# Fitting a minibinder to a patch of rings and charges

A surface that mixes aromatic rings with charged side chains poses a chemical problem. Covering the rings is usually favorable, but any polar group stripped of water along the way needs a new partner. Our target, a bacterial DUF1801 domain-containing protein, presents such a surface.

Target sequence: MSDIKEKFSSVDDYIRSFPEDVQEILEQLRQIIKATVPEAEEVISYNMPTYKLNGQLVYFAGWKKHIALYAAGSAAKLYADELVPYLQDKGTLQFPLNQPMPFDLIRRIVLYRAQENLDTQSSKTV

Starting 78-residue minibinder: QSYSTDEVFDRFVELFPEFRSLKERAKDIHKKYKVPDSEALYVALRAAYDEIMYRQDDGEELDEDDQLEILEEVFANQ

All structures here are models, and their effects on binding are computed rather than measured. Each variant is compared with the parent sequence, the best design up to that point. Residues belong to the binder unless labelled as the target's.

## Variant 1

Q: Consider Leu41 to Ile, Ala47 to Gly, Ala76 to Pro and Asn77 to Gly. Do they raise, lower or preserve predicted binding?

A: They lower it. Neither design docks convincingly, so contacts offer no explanation. Glycine in helix 3 and proline in helix 4 may weaken the fold.

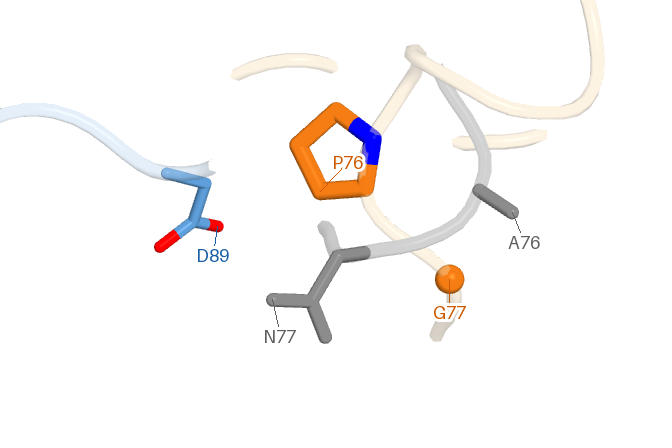
Asn77 to Gly and Ala76 to Pro near target Asp89, with the parent overlaid on the variant's pose (old side chains gray, new orange, target blue). These views use one predicted model apiece and draw its polar contacts as dashes; a bond that most other predictions lack is treated as absent in the text.

## Variant 2

Q: Would the Val35 to Asp variant bind better or worse than the parent sequence?

A: Neither; it is predicted to bind about the same. The new carboxylate in this loop finds no lasting partner on the target, and valine stays.

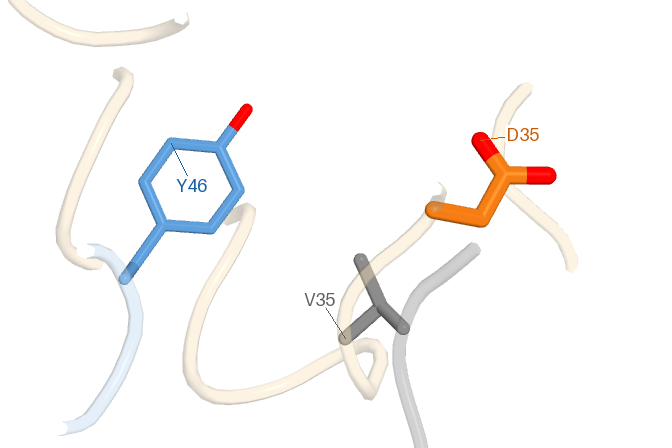
Val35 to Asp beside target Tyr46.

## Variant 3

Q: Is Tyr42 to Trp expected to increase affinity?

A: No; little change is expected. With either ring at this helix 3 position, the binder's placement remains uncertain. Tyrosine stays.

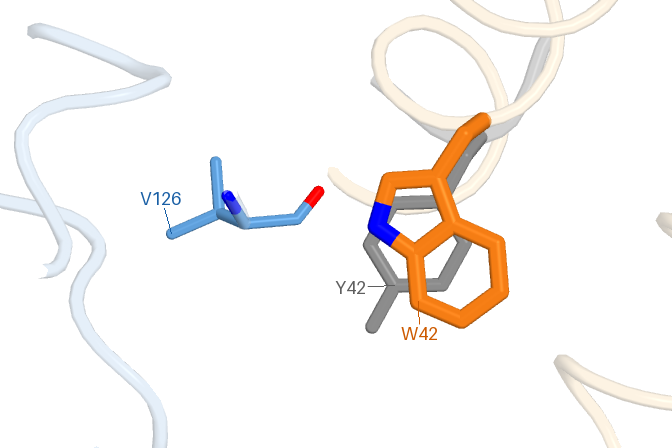
Tyr42 to Trp, with target Val126.

## Variant 4

Q: Consider Glu60 to Asp. What happens to predicted binding?

A: It falls. This loop side chain keeps its charge and shortens by one carbon, but without a reliable complex the cause is unclear.

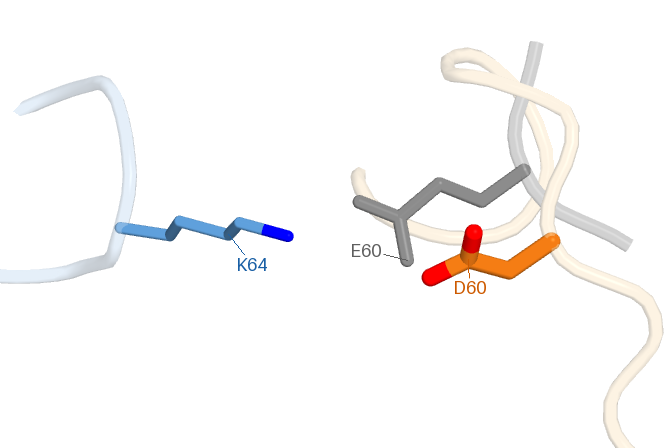
Glu60 to Asp, with target Lys64.

## Variant 5

Q: Would the Ala40 to Trp variant bind better or worse?

A: Worse, by prediction. A bulky indole on helix 3 may be hard to accommodate, though neither design docks clearly enough to tell.

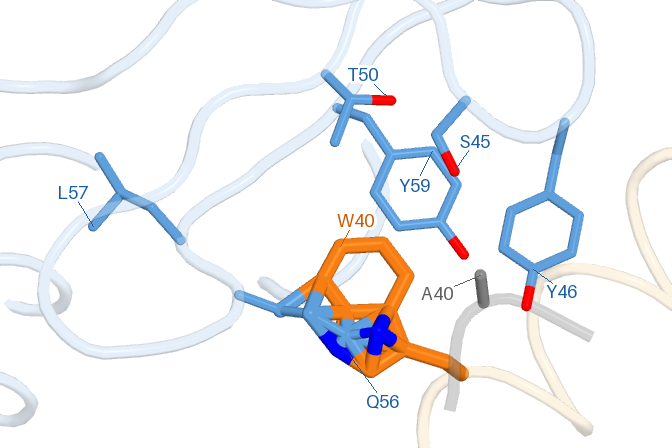
Ala40 to Trp among target Tyr46, Gln56 and Tyr59.

## Variant 6

Q: Is Val43 to Tyr expected to increase affinity?

A: No; a decrease is expected. Replacing a compact helix 3 side chain with a phenol leaves the binding mode unresolved, so crowding is only a guess.

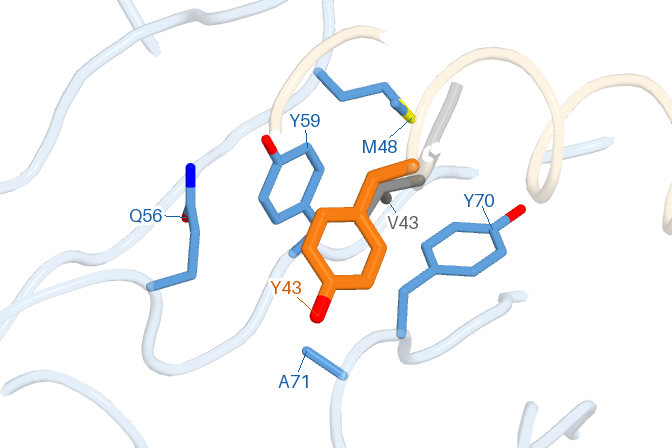
Val43 to Tyr among target Met48, Tyr59 and Tyr70.

## Variant 7

Q: Consider Asp58 to Tyr. Does it raise, lower or preserve predicted binding?

A: It raises it greatly. The binder now takes a definite position, with Tyr58 on helix 3 resting against target Lys64. A ring can cover lysine's hydrocarbon stem, and tyrosine may also suit the helix better than aspartate. This variant becomes the parent sequence.

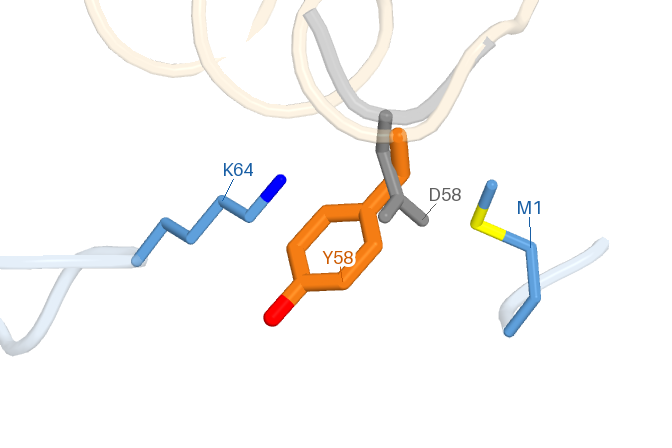
Asp58 to Tyr near target Met1 and Lys64, with the parent overlaid on the variant's pose.

## Variant 8

Q: Would the Tyr54 to Glu variant bind better or worse than its parent?

A: Better, in the prediction. Like the tyrosine, Glu54 on helix 3 lies against target Trp63 and Lys64, but it adds a hydrogen bond to that lysine's backbone. This bond and the complementary charge plausibly outweigh the loss of a hydrogen bond from the Asp57 backbone to the same lysine. Glu54 is carried forward.

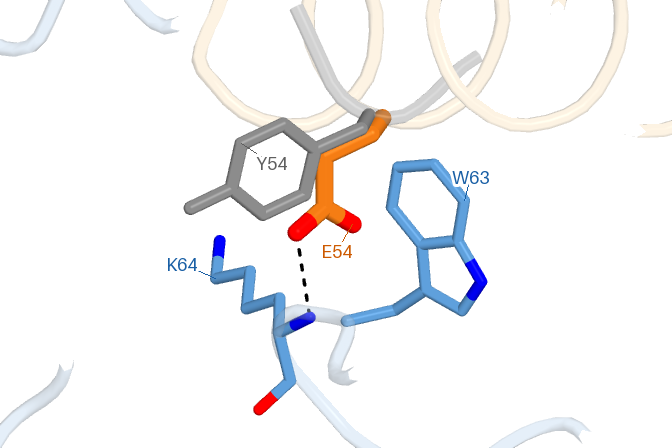
Tyr54 to Glu beside target Trp63 and Lys64.

## Variant 9

Q: Is Ala40 to Glu expected to increase affinity?

A: No; it should stay about level. Alanine only grazes target Tyr46 and Tyr59, whereas glutamate hydrogen-bonds to the former, and the Gln78 backbone gains a bond to target Ser45. However, Glu39 loses its contact with target Ala71 and its salt bridge to target Arg113. The changes seem to cancel, and the parent stands.

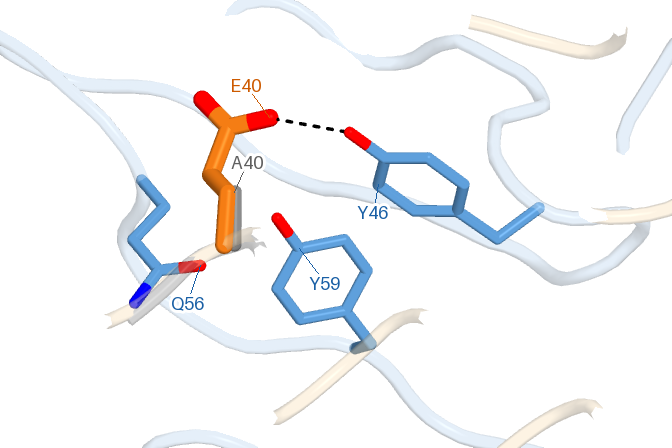
Ala40 to Glu among target Tyr46, Gln56 and Tyr59.

## Variant 10

Q: Consider Ala44 to Arg, Arg46 to Tyr, Asp50 to Trp and Gln78 to Asp. How does predicted binding respond?

A: It drops sharply, and the docking becomes uncertain. In the parent, Ala44 and Gln78 touch target Tyr46, Arg46 forms a salt bridge with target Asp89, and Asp50 hydrogen-bonds to target Tyr70. Added bulk or lost polar pairings could be responsible.

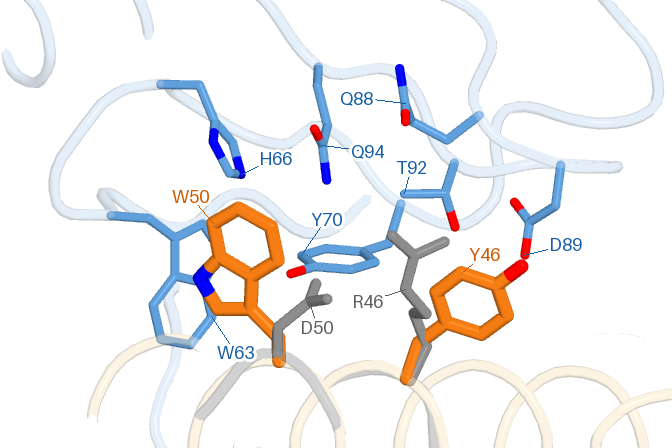
Arg46 to Tyr and Asp50 to Trp, overlaid on the parent's pose near target Trp63, Tyr70 and Asp89.

## Variant 11

Q: Would a variant with Pro36 to Gly, Tyr42 to Phe, Arg46 to Lys and Glu60 to Pro bind better or worse?

A: Far worse, as modelled, with no dependable placement. Phenylalanine lacks the hydroxyl that Tyr42 offers target Asp89, and lysine alters the salt bridge partner of that same residue. Pro36 and Glu60 make little or no contact, but replacing them could reshape their loops.

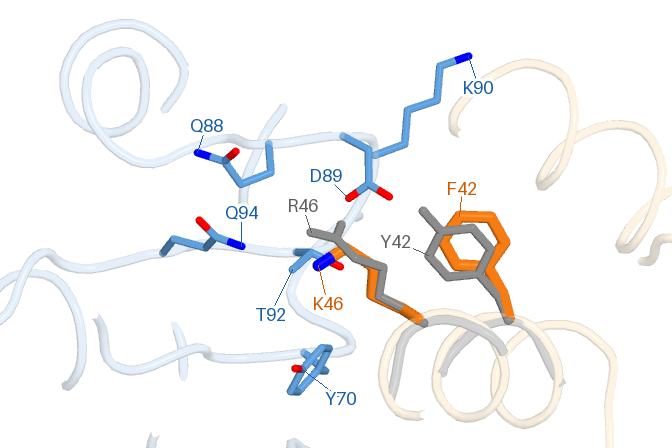
Arg46 to Lys and Tyr42 to Phe, overlaid on the parent's pose near target Tyr70 and Asp89.

## Variant 12

Q: Is Ala47 to His expected to increase affinity?

A: No; a large decrease is expected. Ala47 on helix 3 sits against target Met48. Histidine keeps that contact, reaches target Trp63 and Tyr70, and hydrogen-bonds to the backbone of target Tyr46, against which Asn77 now also packs. These added contacts do not explain the loss, though burying a larger, polar ring may carry a cost.

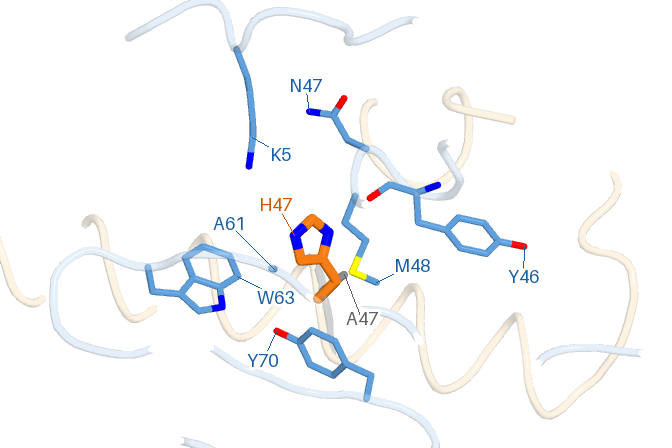
Ala47 to His among target Tyr46, Met48, Trp63 and Tyr70.

## Variant 13

Q: Consider Asp50 to Leu. Does it raise, lower or preserve predicted binding?

A: It lowers it steeply, leaving no well-defined complex. Asp50 on helix 3 leans on target Trp63 and hydrogen-bonds to target Tyr70. Leucine is similar in shape but cannot make that bond, suggesting that polarity matters even among these rings.

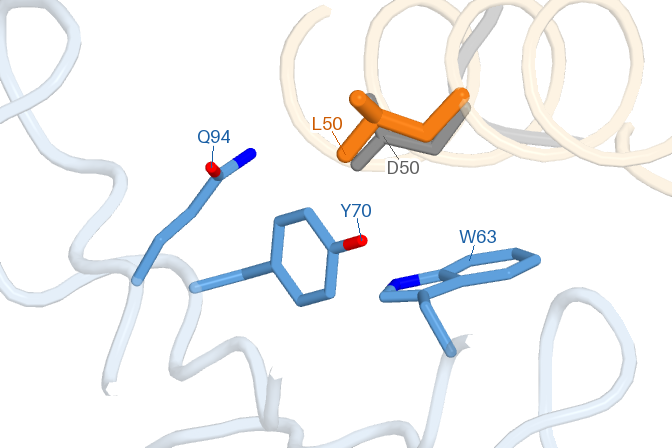
Asp50 to Leu, overlaid on the parent's pose near target Trp63, Tyr70 and Gln94.

## Variant 14

Q: Would Ala44 to Lys, Ala47 to Asn, Glu73 to Leu and Asn77 to Lys together bind better or worse?

A: Much worse, by prediction, and the binder loses its clear seat. Larger side chains may crowd target Tyr46 and Met48, where the alanines sit. Lysine may also forfeit Asn77's side-chain hydrogen bonds to the backbone of target Tyr46 and Asn47. Glu73 only skims the target.

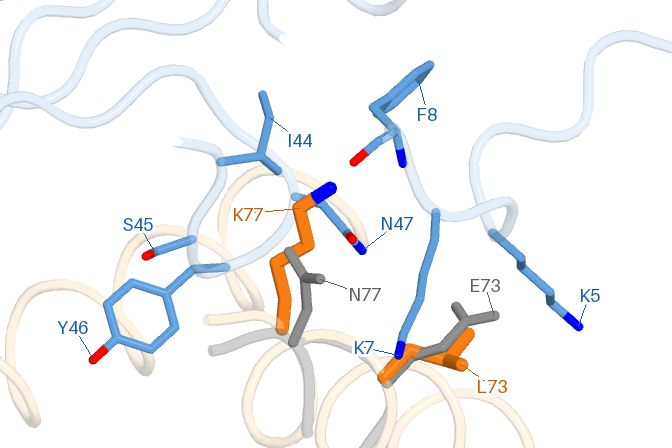
Asn77 to Lys and Glu73 to Leu, overlaid on the parent's pose near target Tyr46 and Asn47.

## Variant 15

Q: Are Arg11 to Glu, Leu15 to Lys, Arg46 to Lys and Arg55 to Lys expected to increase affinity?

A: No; a large decrease is expected. Close like-charge pairings at positions 11 and 55 disappear, Lys15 meets target Asp89, and Glu51 gains a salt bridge to target Lys7. Yet Lys46 hydrogen-bonds to target Gln88, giving up arginine's salt bridge to target Asp89 and contact with target Thr92. That loss may dominate, though it is not tested alone.

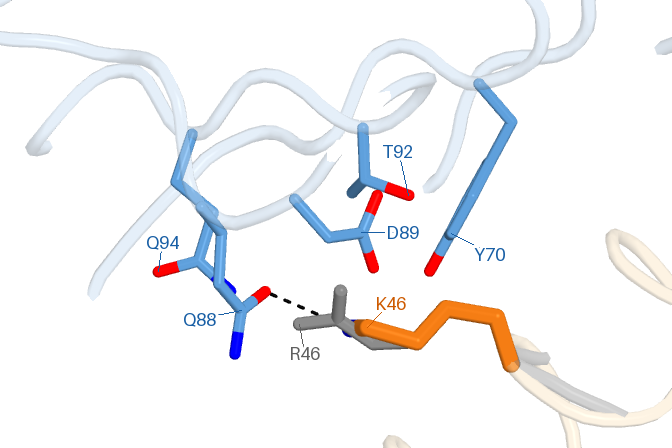
Arg46 to Lys among target Tyr70, Gln88, Asp89 and Thr92.

## Variant 16

Q: Consider Leu15 to Asn, Arg46 to His, Ala47 to Leu and Asp50 to Met. Where does predicted binding go?

A: Far down, with no trustworthy docking. Histidine is shorter than arginine and mostly neutral, making it a poorer partner for target Asp89, while methionine is ill suited to bond with target Tyr70. The individual effects cannot be separated.

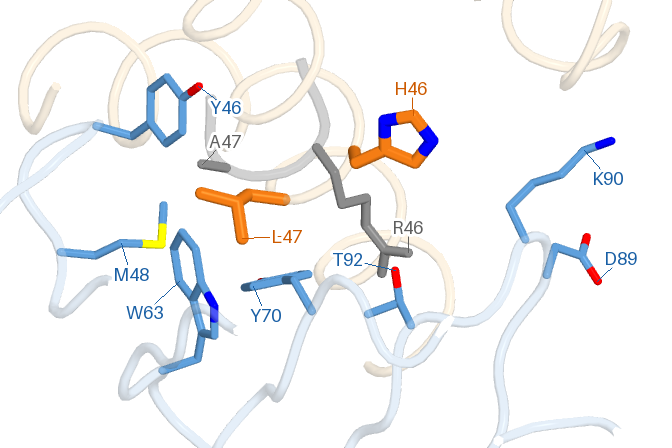
Arg46 to His and Ala47 to Leu near target Met48, Tyr70 and Asp89.

## Variant 17

Q: Would a variant with Arg11 to Asp, Glu51 to Asp, Asp57 to Ser and Gln78 to Tyr bind better or worse?

A: Far worse, as computed. Positions 51 and 78 still touch target Trp63 and Tyr46 respectively, but Asn77 loses its side-chain bonds to the target backbone, and Glu39 leaves target Ala71. A new bond from the Ala40 backbone to target Tyr46 apparently cannot compensate.

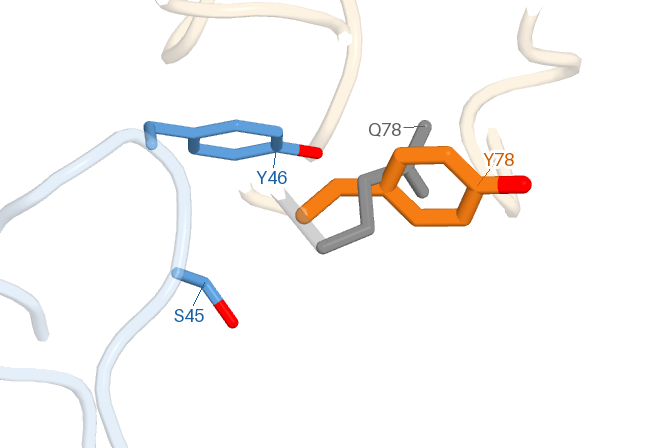
Gln78 to Tyr beside target Ser45 and Tyr46.

## Variant 18

Q: Are Phe16 to His, Val35 to Ile, Ala40 to Glu and Ala47 to His expected to increase affinity?

A: Yes, an increase is expected. In the loops, His16 hydrogen-bonds to target Asp89, which phenylalanine only brushes, and Ile35 keeps valine's contact with target Tyr46. Glu40 and His47 bond to that tyrosine's side chain and backbone respectively, while Glu39 again loses its partners.

Alone, Glu40 is predicted to be neutral and His47 very harmful, so the gain seems to depend on the loop substitutions or on the combination. All four are carried forward.

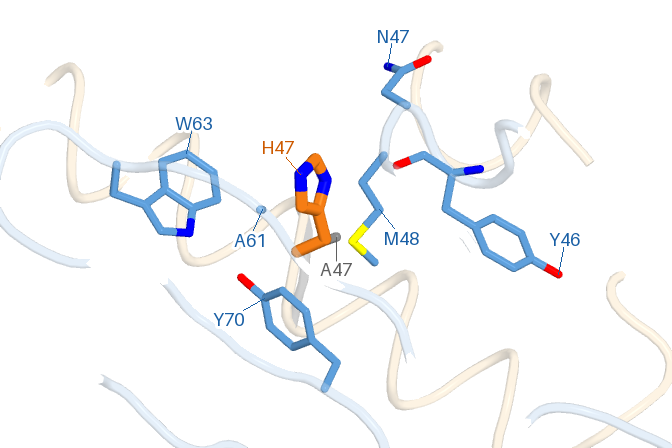
Ala47 to His among target Tyr46, Asn47, Met48, Trp63 and Tyr70.

## Variant 19

Q: Consider Glu54 to Pro. Does it raise, lower or preserve predicted binding?

A: It lowers it severely, and the binder no longer settles in one place. Proline cannot reproduce glutamate's bond to the backbone of target Lys64 and probably distorts helix 3.

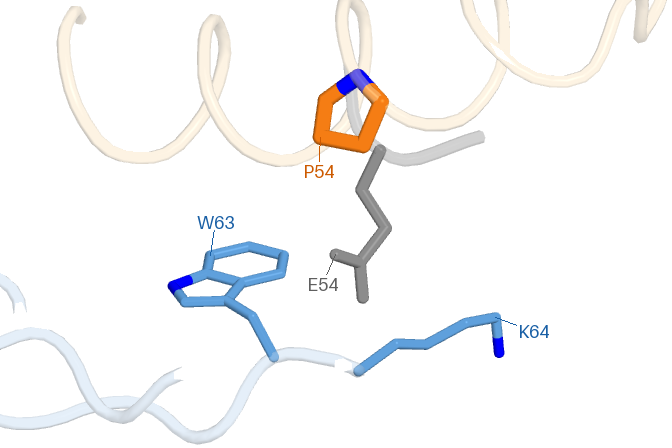
Glu54 to Pro, overlaid on the parent's pose near target Trp63 and Lys64.

## What this target wants

The best design is variant 18, predicted to bind far better than the start. It carries His16, Ile35, Glu40, His47, Glu54 and Tyr58.

Final sequence: QSYSTDEVFDRFVELHPEFRSLKERAKDIHKKYKIPDSEELYVALRHAYDEIMERQDYGEELDEDDQLEILEEVFANQ

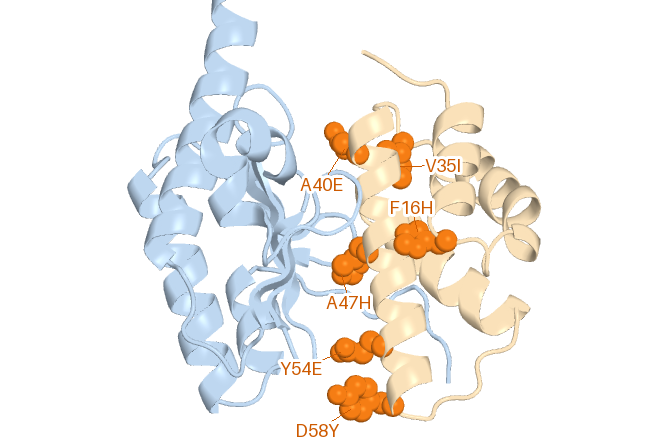
The final complex, with the target pale blue, the binder pale orange and substituted side chains as orange spheres.

The predictions favor an interface built on helix 3. At one end, they prefer a ring at position 58 against target Lys64, and glutamate at 54 to bond with that lysine's backbone. In the middle, they favor aspartate at 50 for target Tyr70 and, less certainly, arginine at 46 for target Asp89, joined by hydrogen bonds from Tyr42 and His16.

Target Tyr46 is the other focus, with nonpolar packing from Ile35, Ala44 and Val74, and hydrogen bonds from Glu40, His47 and Asn77. His47 is favored only alongside its companion substitutions.

The predictions argue against proline at 54, hydrophobic replacements for Asp50, and combinations that disturb Arg46 or Asn77. Positions 43 and 44 appear best kept compact.